User: The target is a type II toxin-antitoxin system HigB family toxin from Dyadobacter.

Target sequence: MFCSNNREFAHPLDRWYDQALKANWASFSDVKQTCNSVDSIGNALFVFNIGGNKCRLIARILFKKRTLYIRFIGTHKEYDKVNLSKL

Starting nanobody, numbered sequentially: QVQLQESGGGLVQAGGSLRLSCAASGSISNVYALTWYRQAPGKQREWVATMAPGDILLYASSVEGRFTLSRDNAKNTVYLQMNSLKPEDTAVYYCNLGQRGLGYWGQGTQVTVSS

Computed backbone of the complex, before any changes:
Amino acid sequence: MFCSNNREFAHPLDRWYDQALKANWASFSDVKQTCNSVDSIGNALFVFNIGGNKCRLIARILFKKRTLYIRFIGTHKEYDKVNLSKL
Amino acid sequence: QVQLQESGGGLVQAGGSLRLSCAASGSISNVYALTWYRQAPGKQREWVATMAPGDILLYASSVEGRFTLSRDNAKNTVYLQMNSLKPEDTAVYYCNLGQRGLGYWGQGTQVTVSS
């Protein structure tokens, strides 16, 4: 799907995608109920822990527009190096 | 069986705009996602954007703020409006209509962005 360059995460990312579509998220509370390993980091950015800590996904979620921008996908080591203020 | 036809590609200068169309021969409403992919020469096919069921929109970070999905249900067509085009956007663009990565593909439309 959208992770052709990160095939080791393909199955967990597909599952995350399916959950996001089915959940019809309208707020962070809805996201947390679906994905309890999600954190809000401000500026409409949310960090998902996917595949048990193997993968971090950062999305900007505009709930009123029903729009997600996939800002980062990587290992937790790669995530530790991300400058969050530049997302 | 649904057939998809992409159109709207062409040659454009950097900074310019193009609107791609993905027209379906049947209904494209509500059950299936419509996804745009692109493939540059010598590279793997790259996900660009998805219009998911319920009109949920997802975009790759490389196109955030520049590309916009929309649809015209009367024409069974999804559009990809591409603004502020860069040479890196040069690729064949494909639309895919399917569920969980299965489904129908168009033949592609070439987008070339010159510097």

Model: Every structure here, and every gain, loss or lack of change in binding, is computed rather than measured.

User: What does R100G do in the binder's CDR3?

Model: Arg100 rests against the target's Asp18 and forms a salt bridge with it. With glycine, predicted binding is much weaker. The mutant has no reliable pose, but losing the charge pair is a plausible cause, and glycine may also loosen the loop.

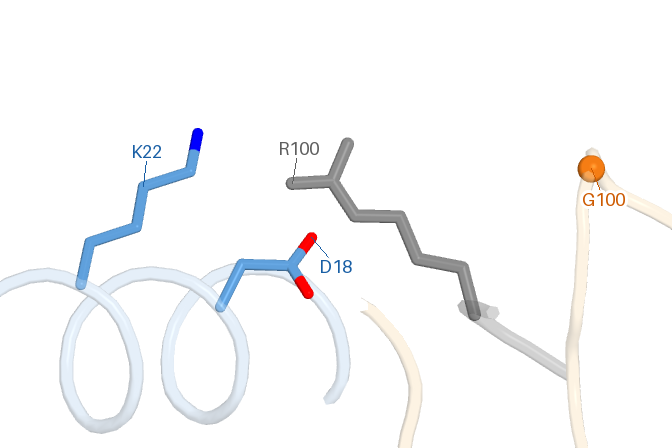
R100G laid onto the template's pose, with the old side chain gray, the new residue orange, and target residues Asp18 and Lys22 blue. Dashes in these pictures mark polar contacts in a single prediction; the text counts only contacts that most of the models share.

User: And L58M, in CDR2?

Model: Leu58 touches the target's Tyr17 and Leu68. Predicted binding is about the same, so the starting design remains the template. Methionine also reaches target Trp16, Leu21 and Ile70, but its flexibility may offset that extra packing.

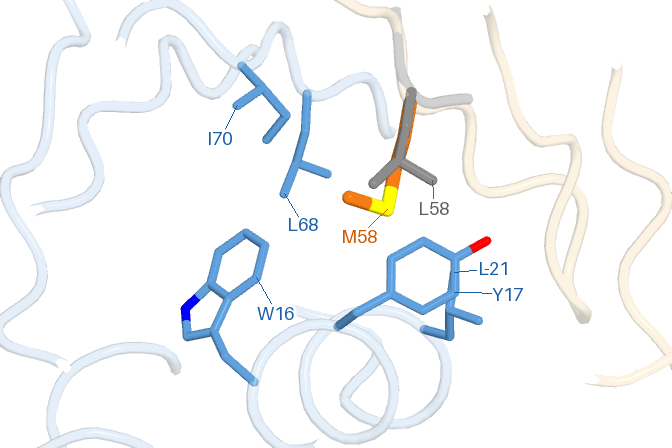
L58M among target residues Trp16, Tyr17, Leu21, Leu68 and Ile70.

User: What about Y59V next door?

Model: Tyr59 lies against the target's Thr67 and Tyr69, while its backbone hydrogen-bonds to Leu68 and Ile70 of the same strand. Valine makes predicted binding far weaker. The binder's placement becomes uncertain; valine is probably too short to replace the ring's packing.

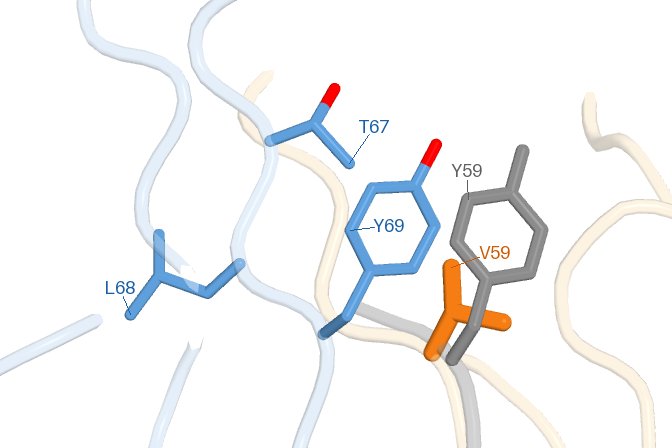
Y59V beside target residues Thr67, Leu68 and Tyr69.

User: How does L58F fare?

Model: This again replaces the leucine between Tyr17 on the target's helix and Leu68 on its strand. Predicted binding is much stronger, and the mutant becomes the template. Phenylalanine keeps both contacts and adds target Trp16 and Leu21. Methionine reaches those too, so the advantage likely comes from filling this hydrophobic groove with a rigid, flat ring.

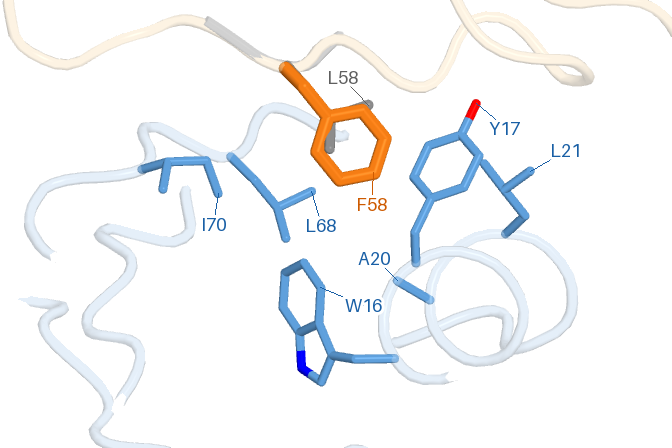
L58F with target residues Trp16, Tyr17, Ala20, Leu21, Leu68 and Ile70.

User: What happens with A52T on that template?

Model: Ala52, in CDR2, sits against the target helix at Tyr17 and Leu21. The mutation leaves predicted binding much weaker. Threonine touches only Leu21, and the binder's Ile56 and Phe58 both lose contact with that residue, suggesting that the branched side chain disturbs the packing around it.

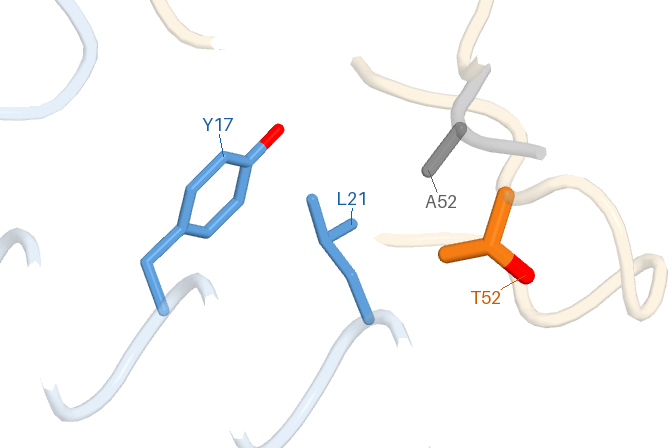
A52T next to target residues Tyr17 and Leu21.

User: And F58S?

Model: Phe58 contacts the target's Trp16, Tyr17, Leu21 and Leu68. Predicted binding is far weaker with serine. No dependable pose emerges, and a small polar side chain presumably leaves the groove unfilled.

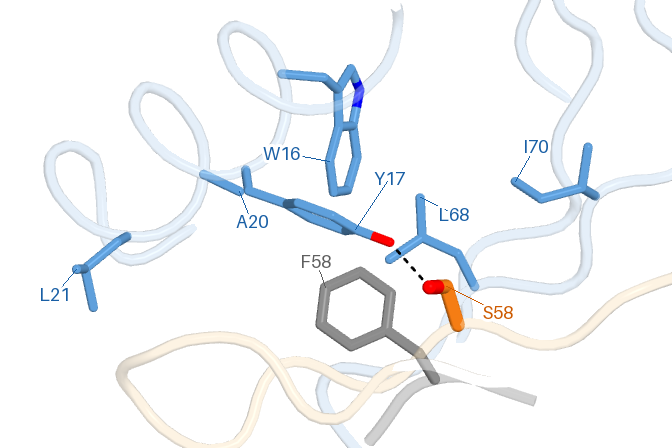
F58S with target residues including Trp16, Tyr17, Leu21 and Leu68.

User: What does A52V do?

Model: It replaces the alanine touching target Tyr17 and Leu21, and the result is much weaker predicted binding. Valine touches the same pair, so the contacts don't explain the drop. The space may simply be too tight for branching.

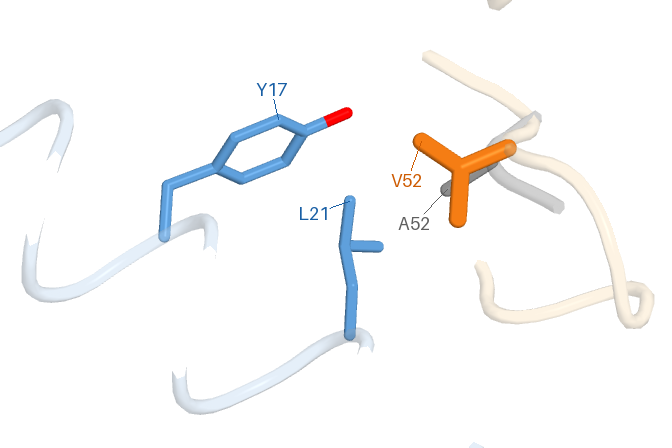
A52V beside target residues Tyr17 and Leu21.

User: How about A52Y?

Model: Here a large ring replaces the methyl group facing target Tyr17 and Leu21. Predicted binding comes out far weaker. The pose shifts: tyrosine hydrogen-bonds to target Asp14 and lies against it and Tyr17, while the binder's framework Trp47 leaves target Met1 and Phe2. The new bonds apparently cannot make up for displacing the binder.

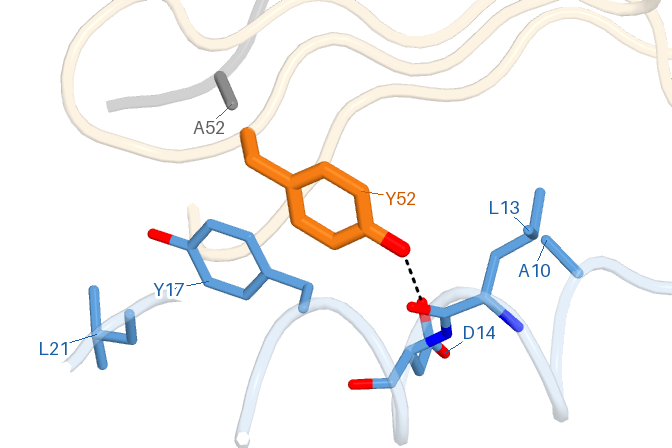
A52Y with target residues Ala10, Leu13, Asp14, Tyr17 and Leu21.

User: What about R100D?

Model: In the current template, Arg100 forms salt bridges with the target's Asp14 and Asp18. Aspartate gives much weaker predicted binding. The mutant cannot be placed reliably, but the mutation likely turns attraction into repulsion.

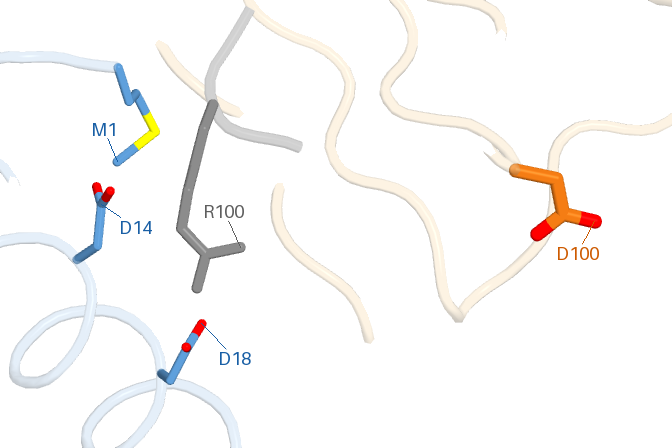
R100D laid onto the template's pose, near target residues Met1, Asp14 and Asp18.

User: What comes of Y59W?

Model: Tyr59 covers target Thr67 and Tyr69 while pairing with that strand's backbone. With tryptophan, predicted binding is much weaker. The backbone bonds and the Tyr69 contact survive, but the Thr67 contact goes, and binder Ala52 and Ile56 lose contacts with the target helix. The larger ring may alter how CDR2 sits.

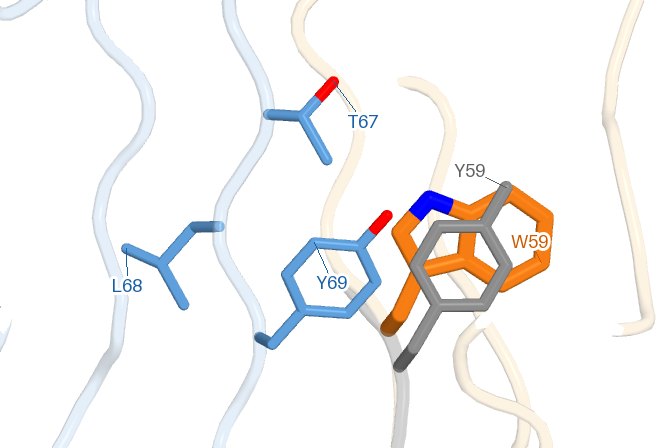
Y59W alongside target residues Thr67, Leu68 and Tyr69.

User: And Y59L?

Model: Leucine takes the place of the same ring over target Thr67 and Tyr69. Predicted binding is again far weaker. Leucine also keeps the backbone bonds and Tyr69 while missing Thr67, which suggests that tyrosine's particular shape matters in addition to the strand pairing.

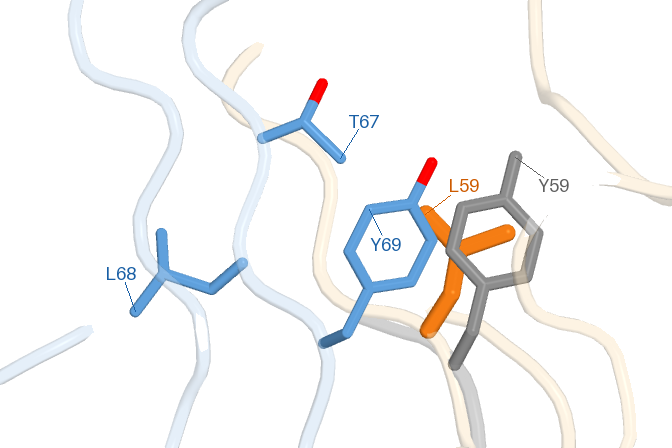
Y59L next to target residues Thr67, Leu68 and Tyr69.

User: How does R100F fare?

Model: It swaps the arginine paired with target Asp14 and Asp18 for a neutral ring. Much weaker predicted binding follows, without a trustworthy pose. Bulk alone seems no substitute for positive charge beside these acids.

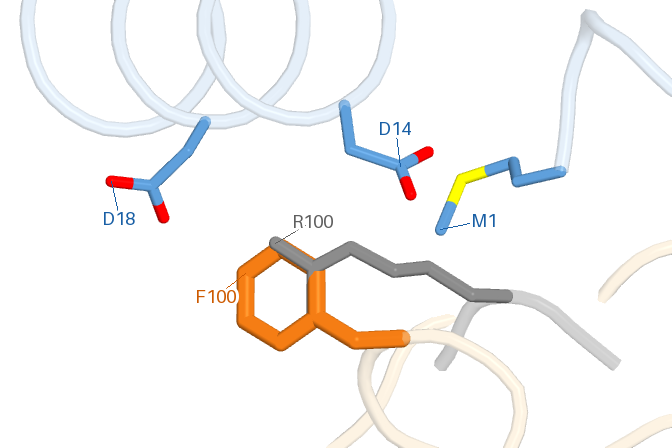
R100F with target residues Met1, Asp14 and Asp18.

User: What does F58Y do?

Model: It adds a hydroxyl to the ring lying among target Trp16, Tyr17, Leu21 and Leu68. Predicted binding becomes far weaker. The pose is too uncertain to read contacts from, but the hydroxyl may crowd the groove or be buried without a hydrogen-bond partner.

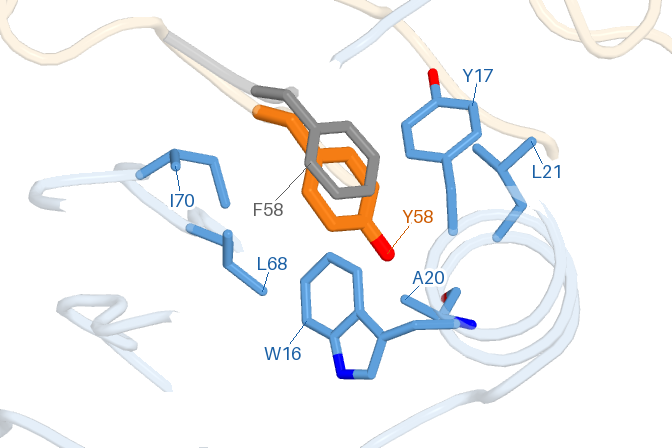
F58Y among target residues including Trp16, Tyr17, Leu21 and Leu68.

User: What about P53A in CDR2?

Model: Pro53 leans on the target's Leu21. For this mutant, predicted binding is much weaker. Alanine only grazes Leu21, and the binder's neighbouring Ala52 loses target Tyr17. Proline probably supplies packing and also holds the loop in shape.

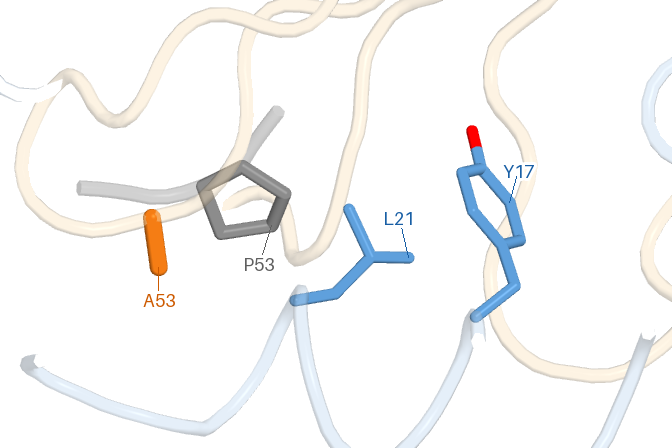
P53A near target residues Tyr17 and Leu21.

User: And R100E?

Model: Glutamate replaces the arginine bridging target Asp14 and Asp18. Predicted binding is far weaker, and the mutant finds no convincing pose. As with aspartate, repulsion is likely, though the neutral replacements suggest that losing arginine is costly in itself.

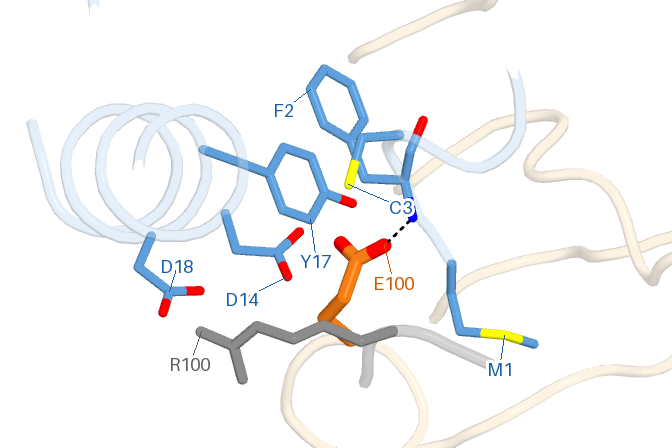
R100E with target residues including Asp14, Tyr17 and Asp18.

User: What happens with I56F?

Model: Ile56, in CDR2, touches the target's Leu21. Predicted binding is stronger with phenylalanine, making this mutant the template. The ring trades Leu21 for target Trp25, Arg66, Thr67 and Leu68, and that broader packing likely explains the gain. Binder Thr50 also gains a hydrogen bond to target Tyr17, but this appears in neutral and weaker mutants too, so it is probably not the cause.

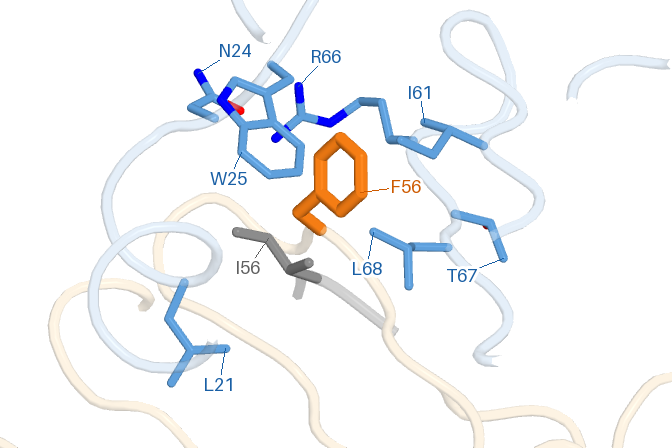
I56F with target residues including Leu21, Trp25, Arg66, Thr67 and Leu68.

User: Which design is best overall?

Model: It is L58F+I56F, whose predicted binding is much stronger than the starting nanobody's and whose interface is modelled with confidence.

Final sequence: QVQLQESGGGLVQAGGSLRLSCAASGSISNVYALTWYRQAPGKQREWVATMAPGDFLFYASSVEGRFTLSRDNAKNTVYLQMNSLKPEDTAVYYCNLGQRGLGYWGQGTQVTVSS

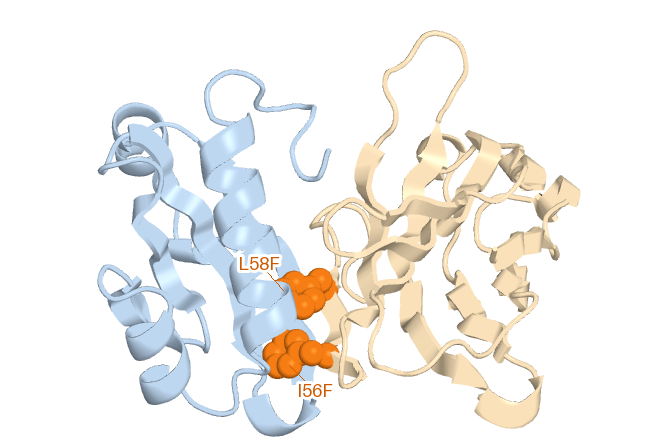
The whole final complex, with the target pale blue, the binder pale orange and the side chains of L58F+I56F as orange spheres.

User: What does this target want from a binder?

Model: The predictions favor a binder that pairs with the target's strand from Arg66 to Ile70, using the backbone of binder Leu57, Tyr59 and Ser61. The framework adds Trp47 against target Phe2 and Ile70, and Glu64 in salt bridges with target Arg60 and Arg71, although no mutation tests these.

Among the binder's side chains, they favor phenylalanine at 58, between the target's helix and strand, and at 56, reaching target Trp25. They also favor tyrosine at 59, a small alanine at 52 and proline at 53. Arginine at 100 beats every replacement tried, probably thanks to the target's Asp14 and Asp18. In the final model, however, it lacks those salt bridges and sits near the like-charged target Lys22, so its role there is less certain.

The predictions argue against extra bulk at 52, hydroxyl-bearing side chains at 58, aliphatic residues or a larger ring at 59, and neutral or acidic residues at 100.